# Reading an antibody interface on a GntR family regulator

The target is a GntR family transcriptional regulator from Amedibacillus dolichus, and the binder is an antibody Fv. Every structure and binding effect here is computed, not measured in a laboratory.

Target sequence: MNFQNERPIYLQIVEQMEMKIMSGYYPKGSKLPTVRELAMQYKVNPNTMQKAFVELEQRGLVFAKRTSGRYVSENESVIENVKQQAAKAKTQEYIRYVRQLGLEEEDILRLFKECGKGENDEHS

Starting design: VH: EVQLVQSGAEVKKPGESLKISCKGSGYRFSLYIIGWVRQMPGKGLEWMGDIYPELGFLTYSEKFKVQVTISADKSISTAYLQWSSLKASDTAMYYCARSRNRVGYNATRALAYWGQGTLVTVSS VL: DIVMTQTPLSLSVTPGQPASISCRSSQSLLLNDGKSRVHWYLQKPGQSPQLLIYKVSNRASGVPDRFSGSGSGTDFTLKISRVEAEDVGVYYCSQSHPIPITFGQGTKVEIK

A model of the two together, with the target as the first chain:
Amino acid sequence: MNFQNERPIYLQIVEQMEMKIMSGYYPKGSKLPTVRELAMQYKVNPNTMQKAFVELEQRGLVFAKRTSGRYVSENESVIENVKQQAAKAKTQEYIRYVRQLGLEEEDILRLFKECGKGENDEHS
Amino acid sequence: EVQLVQSGAEVKKPGESLKISCKGSGYRFSLYIIGWVRQMPGKGLEWMGDIYPELGFLTYSEKFKVQVTISADKSISTAYLQWSSLKASDTAMYYCARSRNRVGYNATRALAYWGQGTLVTVSS
Amino acid sequence: DIVMTQTPLSLSVTPGQPASISCRSSQSLLLNDGKSRVHWYLQKPGQSPQLLIYKVSNRASGVPDRFSGSGSGTDFTLKISRVEAEDVGVYYCSQSHPIPITFGQGTKVEIK
């Protein structure tokens, strides 16, 4: 993972881990790699990785089992809510940007439909 | 029909590099996890790791994480397994396998579709 | 890593007789949804592995109903109600939750 300089490293790790959870790459109840293992993988100190885990726990995406380690939440509603809020935020960004370009409400919907058709093509 | 077609058998010497391929067809390649499984002669199955091509997410078995590189090129629906320096102990059959379900919160990572295997022989 | 231990490692069966293969995990695989991610594969001689059973008890597409799976927690079983000649090969159990995915050692099934 290549980190951007203008944002805290631990938040960038949180975003990466969130995407793994929201996509289902880490399914519900998955045991996560340890702080040490992830710190080595991301090439960060363990304190940075620990801070990322604290943030993920605060968001309800990860929980700790006493001596067993950390796990992806088994609460599907929490995961789904995070997914919906992330998708909503991106949609709001898109709408704001299209308006900044001077396009109308009709264009927003038309562009979604046009670009969505291209994205639904089958791949082999 | 879902198919995974692997590159042909390889005969190599210790220290040589190698990249073998697995081409998927009949489904939307980027949305399913592709894993690699090793079978040493006369032995059982060993999961080496996997990739989610859509987002480039990788997981390696601890045993293999420094020995191989897993990658994918979703533009040509192909996953790769690669060694920078082969050892005689790398002699084995290597299978690619696709998860049963596309990535999602309830996905199981059952390996429902398997390539035909690539025999790699490394000898002096 | 979860260790999956199969018993027996070899099984010789008279055609038409039942067979049973046990798989035991080193830790409980029970999830809050009540469904373990335990799967069974068959590798026929000279072939790639094929999925037989997923999530303990679900038959994969095209798998005959003489194959059934059961189990919970740490103990899982594959049963073949009547073994046929085409059922020879090596059977593997596997778990896919937690990651990493791990396989049992395999059970070789032969016909007497």
């Amino acid at each position: 993972m290549n980190f951007q300089n203008e944002r805290p490293i631990y938040l960038q790790i949180v975003e990466q881990m969130e995407m793994k959870i929201m996509s289902g790459y880490y399914p519900k109840g998955s045991k996560l790699p340890t702080v040490r293992e992830l710190a080595m993988q991301y090439k960060v100190n363990p304190n940075t990785m620990q801070k990322a885990f604290v943030e993920l726990e605060q968001r309800g995406l990860v929980f700790a089992k006493r001596t067993s380690g950390r796990y992806v939440s088994e609460n599907e509603s929490v995961i789904e809510n995070v997914k919906q809020q992330a998708a909503k935020a991106k949609t709001q960004e898109y709408i704001r940007y299209v308006r900044q370009l001077g396009l109308e409400e009709e264009d927003i919907l038309r562009l979604f439909k046009e670009c969505g058709k291209g994205e639904n093509d089958e791949h082999s | 029909e879902v198919q995974l077609v692997q590159s042909g058998a390889e005969v190599k010497k210790p220290g040589e590099s190698l990249k073998i391929s697995c081409k998927g067809s009949g489904y939307r390649f980027s949305l399913y996890i592709i894993g690699w499984v090793r079978q040493m002669p006369g032995k059982g199955l060993e999961w080496m790791g996997d990739i989610y091509p859509e987002l480039g997410f990788l997981t390696y078995s601890e045993k293999f994480k420094v020995q191989v590189t897993i990658s994918a090129d979703k533009s040509i629906s192909t996953a790769y397994l690669q060694w920078s320096s082969l050892k005689a102990s790398d002699t084995a059959m290597y299978y690619c396998a696709r998860s049963r379900n596309r990535v999602g919160y309830n996905a199981t990572r059952a390996l429902a579709y398997w390539g035909q295997g690539t025999l790699v022989t490394v000898s002096s | 890593d979860i260790v999956m231990t199969q018993t027996p490692l070899s099984l010789s069966v008279t055609p038409g007789q039942p067979a049973s293969i046990s798989c035991r995990s080193s830790q409980s695989l029970l999830l809050n949804d009540g469904k373990s991610r335990v799967h069974w594969y068959l590798q026929k001689p000279g072939q790639s592995p094929q999925l037989l059973i997923y999530k303990v008890s679900n038959r994969a597409s095209g798998v005959p109903d003489r194959f059934s799976g059961s189990g919970s927690g740490t103990d899982f079983t594959l049963k073949i109600s009547r073994v046929e000649a085409e059922d020879v090969g090596v059977y593997y159990c596997s778990q896919s939750h937690p990651i990493p995915i791990t396989f049992g050692q395999g059970t070789k099934v032969e016909i007497k």

Numbering runs sequentially along each chain. Binder residues carry VH or VL, and unprefixed residues belong to the target.

The starting design sits over a target loop running from Gly24 through Ser30. VH Ile33, VH Tyr52 and VH Phe57 surround Tyr25, while VH Asp50 and VH Thr59 hydrogen-bond to it. Further along, Lys28 meets VH Tyr105 and VL Asp33. Each variant is made from the working design, meaning the best so far, and compared with it.

## VH R28S + VL N32H

How does this pair affect binding?

Result: Neutral. Predicted binding is about the same, and the starting design stays.

VH Ser28 gives up the arginine's hydrogen bond to the Glu119 backbone. VL His32 rests against Lys65 and Glu74 but loses the asparagine's hydrogen bond to Glu74. Neither bond appears essential.

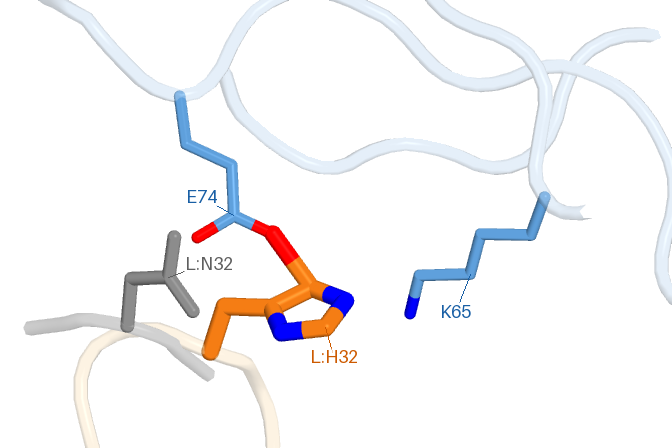
VL N32H, with the old side chain gray, the new one orange, and target Lys65 and Glu74 blue. In every panel, a dashed line is a polar contact in that particular model; the text follows the consensus of the predictions, so the two can differ.

## VH I33W + VH L58I + VH Y105Q

What are these mutations likely to do to binding?

Result: They are predicted to diminish it.

VH Tyr105 lies against Lys28, Glu76 and Ile79 and bonds to the Ser73 and Glu74 backbones. Glutamine may miss that ring's broad surface, but the variant cannot be placed reliably, and the changes near Tyr25 could also contribute.

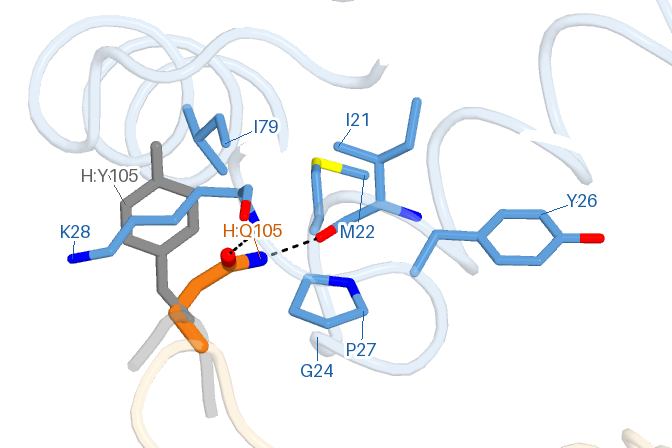
VH Y105Q beside target Lys28 and Ile79.

## VH D50N + VH R109K + VL D33E

Does binding go up, down or stay flat?

Result: Down, by prediction.

VH Asp50 bonds to Tyr25, VH Arg109 bonds to its backbone, and VL Asp33 forms a salt bridge with Lys28. The replacements are conservative, yet no dependable pose emerges, suggesting that some of these polar contacts need precise geometry.

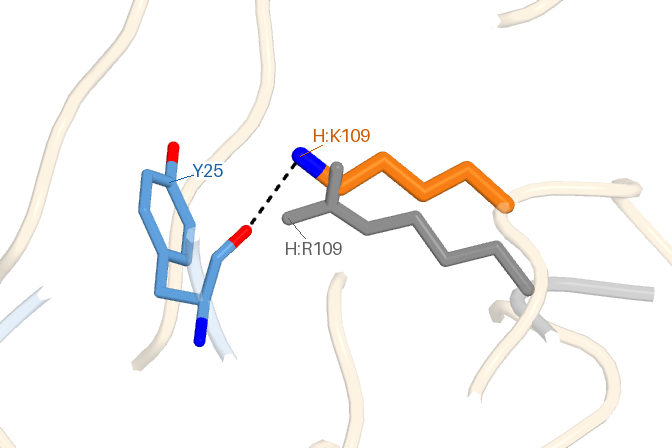
VH R109K beside target Tyr25.

## VH R28W + VH L55I + VL H97K

What effect does this trio have?

Result: Strongly unfavourable. Predicted binding suffers badly.

The original residues meet Glu119, Met19 and the backbone from Lys28 to Ser30, respectively. VL Lys97 would bring positive charge near Lys28, already close to VL Arg37. Repulsion is plausible, though the variant's placement is too uncertain to confirm it.

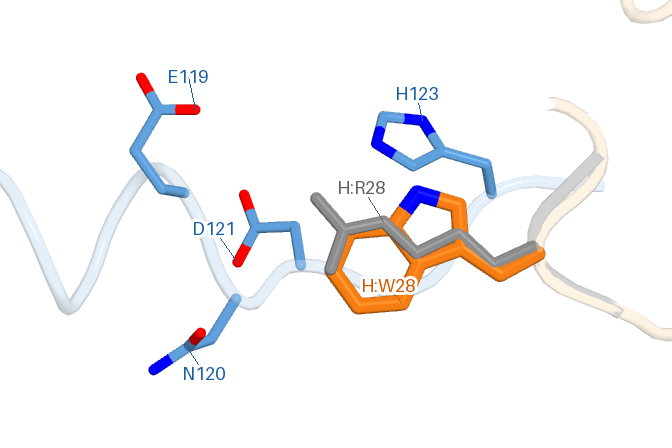
VH R28W overlaid on the working design's pose, near target Glu119 and Asn120.

## VH Y105R + VL H97Q

What is this pair likely to do?

Result: Likely nothing much. Computed binding is similar, so the working design stays.

The pose shifts, and VH Arg105 trades the tyrosine's backbone bonds for salt bridges with Glu76 and Glu80. VL Gln97 touches Ser30 without the histidine's backbone bonds, and VH Asn106 lets go of Lys28 and Glu76. Gains and losses may cancel.

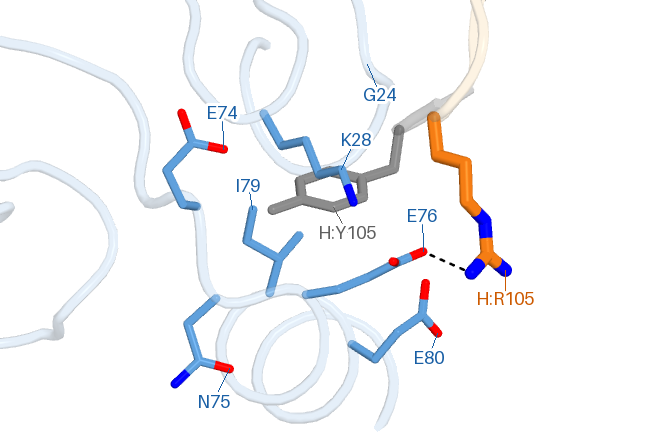
VH Y105R near target Glu76 and Glu80.

## VH F29Q + VH Y52D + VH G104E

Up, down or flat after these mutations?

Result: Predicted binding goes down.

VH Asp52 puts a charge where a ring lay against Tyr25, and VH Glu104 adds bulk near Ser23 and Gly24. VH Phe29 has no steady target contact, though it may support its own loop. No trustworthy pose separates these possibilities.

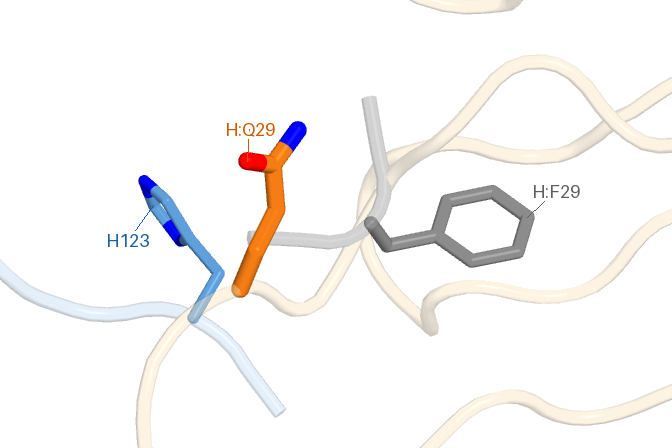
VH F29Q overlaid on the working design's pose, with target His123.

## VH Y105R + VL H97M

How does binding respond to this pair?

Result: Neutral. Modelled binding is essentially unaltered, and neither mutation is kept.

In a shifted pose, VH Arg105 again pairs with Glu80 but also approaches positively charged Lys83. VL Met97 replaces backbone hydrogen bonds with packing against Pro27 and Ser30. These positions seem able to exchange one kind of contact for another.

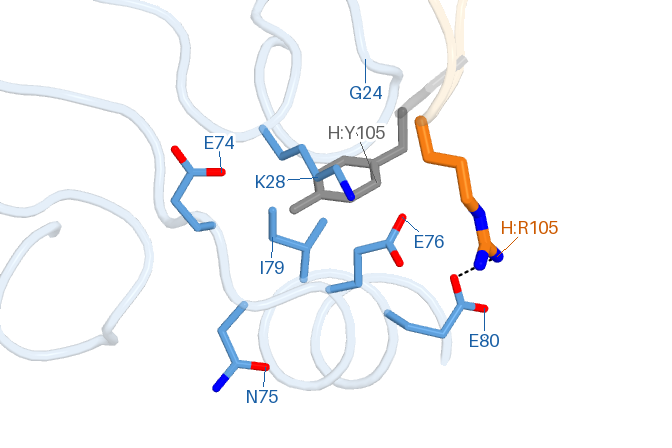
VH Y105R with target Lys28, Glu76 and Glu80.

## VH F57L + VL N32D

What should we expect from these two?

Result: Weaker predicted binding.

VH Phe57 spans Met19, Lys20 and Tyr25, a surface leucine may cover less well. VL Asp32 puts a negative charge where asparagine bonded to Glu74. Either could hurt, and the new contacts remain unresolved.

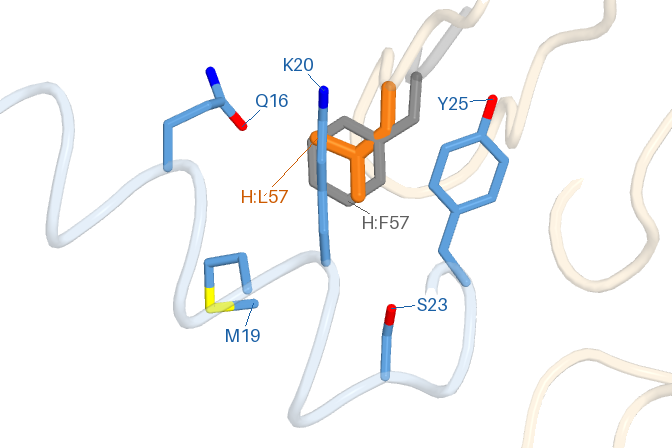
VH F57L beside target Met19, Lys20 and Tyr25.

## VH G104Y + VH R109Y + VL R37L

Does binding rise, fall or hold?

Result: It is predicted to fall.

VL Leu37 removes a like charge near Lys28, but the variant also loses the arginine that bonds to the Tyr25 backbone. VH Tyr104 may crowd Ser23 and Gly24 as well, although there is no reliable pose to check.

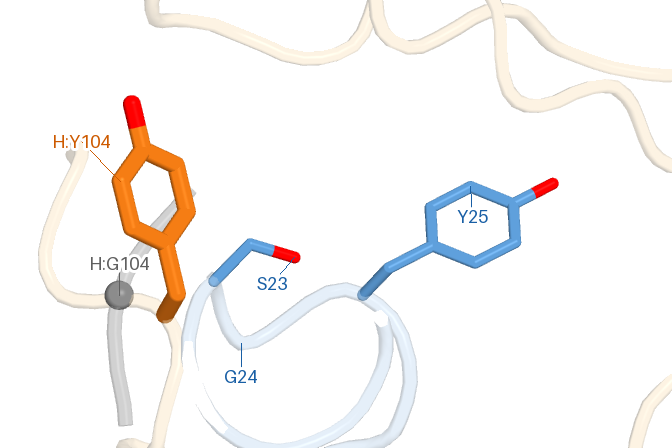
VH G104Y beside target Ser23, Gly24 and Tyr25.

## VH Y27R + VH Y52E

What is the effect of replacing these tyrosines?

Result: Unfavourable. Computed binding suffers.

VH Tyr27 only grazes His123, whereas VH Tyr52 lies against Tyr25. The variant has no settled placement, but a second setback involving an acid at VH position 52 suggests that Tyr25 prefers an aromatic neighbour.

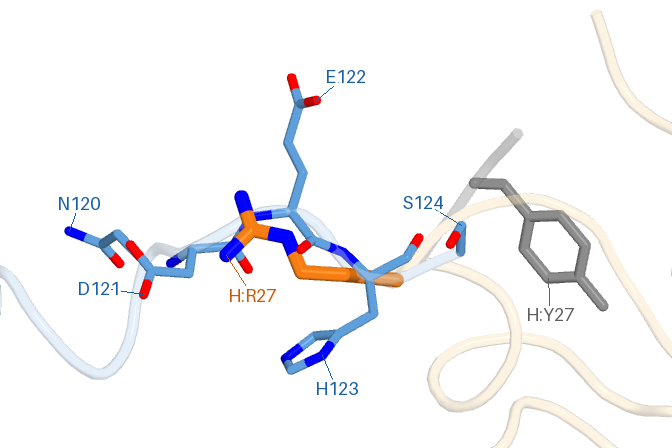
VH Y27R overlaid on the working design's pose, near target His123.

## VH R28P + VH I33A + VH L55I

What is this combination likely to do?

Result: It is expected to diminish binding.

VH Ala33 offers Tyr25 less surface than isoleucine, VH Ile55 changes the shape facing Met19, and VH Pro28 lacks the side chain that reached Glu119. Poorer packing is a reasonable guess, with the pose uncertain.

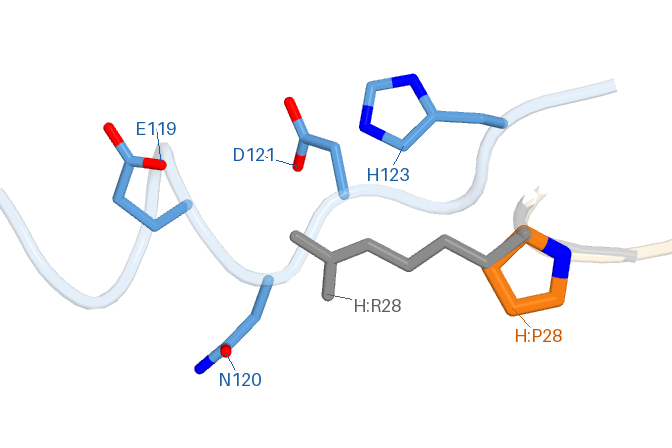
VH R28P overlaid on the working design's pose, near target Glu119.

## VH Y27T + VH Y52P + VH F57Y

Up, down or flat for this set?

Result: Down, in the model.

VH Pro52 removes a ring beside Tyr25, VH Tyr57 adds a hydroxyl to the ring facing Met19 and Lys20, and VH Thr27 alters a marginal contact with His123. No convincing pose emerges, but disturbed packing around Tyr25 is again a suspect.

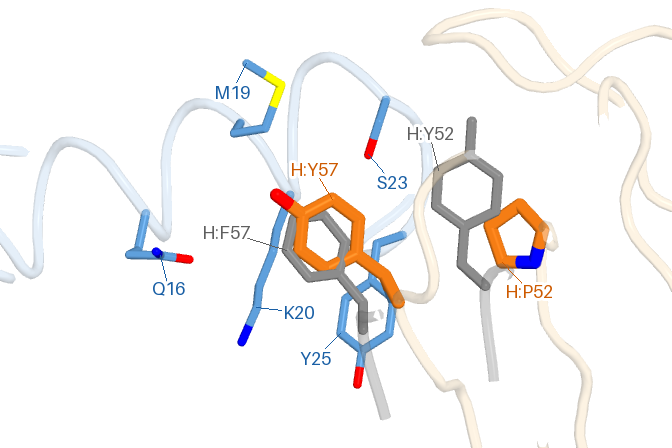
VH F57Y and VH Y52P around target Met19, Lys20 and Tyr25.

## VH G104P + VH R109G + VL D33E

How do these mutations affect binding?

Result: Unfavourably. Predicted binding weakens.

VH Gly109 has no side chain to reach the Tyr25 backbone, and VL Glu33 lengthens the partner of Lys28. VH Pro104 restricts a formerly flexible backbone beside Gly24. Without a dependable pose, the cause stays open.

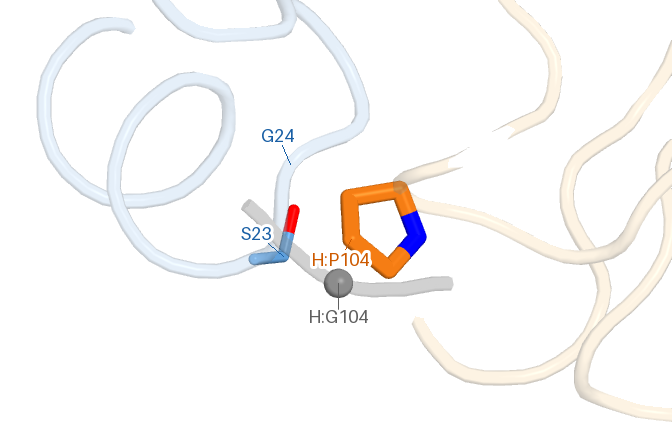
VH G104P beside target Ser23 and Gly24.

## VH L58K + VL L31T + VL H97Q

What are these three likely to do?

Result: They are predicted to enhance binding, and this variant becomes the working design.

VL Gln97 keeps the histidine's bonds to the Lys28 and Gly29 backbones but loses the one to Ser30. VH Lys58, like the leucine, only brushes Tyr25, and VL position 31 still has no steady contact. The contacts do not explain the gain.

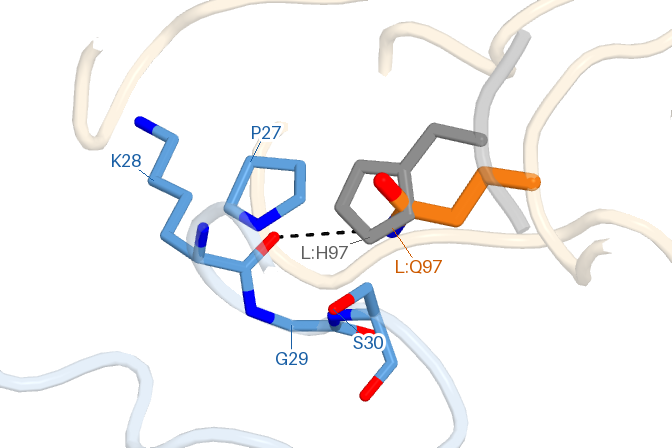
VL H97Q beside target Lys28, Gly29 and Ser30.

## VH V103S + VL R37Y + VL Q97N

Which way does binding move, if at all?

Result: Down, by prediction, so the working design stays.

VL Asn97 loses the bonds to the Lys28 and Gly29 backbones, perhaps because it is shorter than glutamine. VH Ser103 trades packing against Gly24 and Tyr25 for a bond to the Ser23 backbone, and VH Tyr105 loses backbone bonds. VL Tyr37 removes a like charge but hardly reaches Lys28.

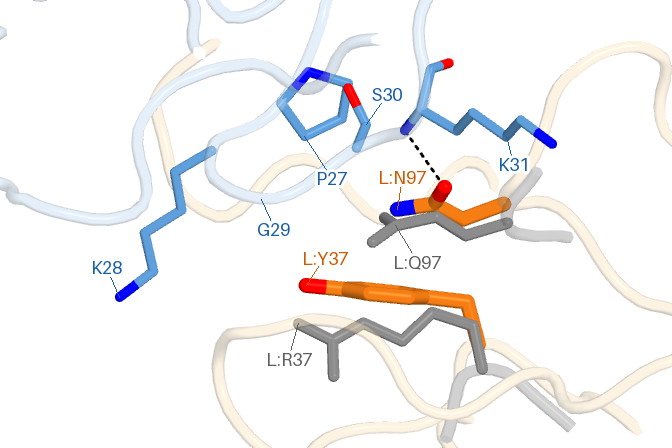
VL Q97N and VL R37Y near target Lys28, Gly29 and Ser30.

## VH I33W + VL T31L + VL P98A

What effect does this combination have?

Result: Favourable. Predicted binding improves, and all three mutations enter the working design.

VH Trp33 keeps contact with Tyr25 and adds a hydrogen bond to the Ser23 backbone. The pose shifts: VH Tyr52 moves from Tyr25 to Ser23, and VH Asp50 loses its Tyr25 bond. The restored VL Leu31 skims the target, while VL Ala98 loses the proline's faint contact with Lys31. Tryptophan also appeared in an earlier setback, so its companions probably matter.

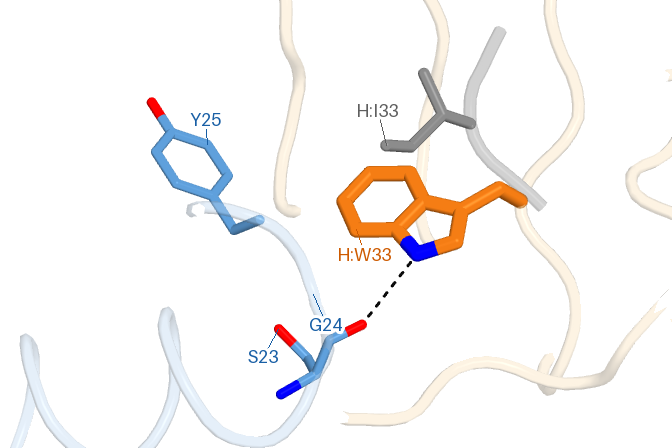
VH I33W beside target Ser23, Gly24 and Tyr25.

## VH W33I + VH V103P

What is this pair likely to do to binding?

Result: It is predicted to enhance it, and both mutations are kept.

VH Pro103 lies against Gly24, where valine only grazed Ser23. With VH Ile33 restored, the tryptophan's Ser23 bond disappears, but the pose shifts and VH Asp50 and VH Tyr52 regain Tyr25. Proline may hold the loop in a helpful shape, though no variant tests it alone.

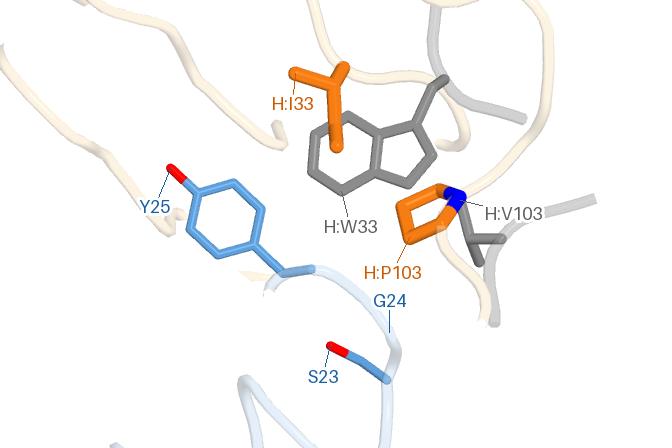
VH W33I and VH V103P beside target Ser23, Gly24 and Tyr25.

## What this target wants from a binder

The best design carries VH L58K + VH V103P + VL H97Q + VL P98A. Its predicted binding is far better than the starting design's, and its interface is modelled with confidence.

Final design: VH: EVQLVQSGAEVKKPGESLKISCKGSGYRFSLYIIGWVRQMPGKGLEWMGDIYPELGFKTYSEKFKVQVTISADKSISTAYLQWSSLKASDTAMYYCARSRNRPGYNATRALAYWGQGTLVTVSS VL: DIVMTQTPLSLSVTPGQPASISCRSSQSLLLNDGKSRVHWYLQKPGQSPQLLIYKVSNRASGVPDRFSGSGSGTDFTLKISRVEAEDVGVYYCSQSQAIPITFGQGTKVEIK

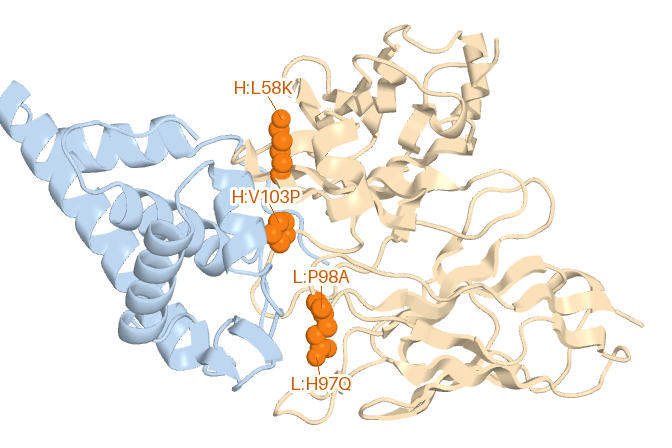
The final complex, with the target pale blue, the binder pale orange and side chains that differ from the start as orange spheres.

The predictions favor enclosing Tyr25 with hydrophobic VH Ile33 and aromatic VH Tyr52 and VH Phe57, supported by hydrogen bonds from VH Asp50, VH Thr59 and VH Arg109. VH Leu55 covers Met19, and compact VH Pro103 and VH Gly104 fit against Gly24.

Around Lys28, they favor acidic VL Asp33 and the broad ring of VH Tyr105, although arginine is tolerated at the latter position in the pairs tried. In the final model, VL Gln97 and VL Ile99 bond backbone to backbone with Lys31 while small VL Ala98 rests against it, so loop shape may matter here as much as side chains.

The predictions argue against acids or proline at VH position 52, replacing VH Gly104 or VH Arg109, and lysine at VL position 97. Each warning comes from combined mutations, so none is pinned to a single change.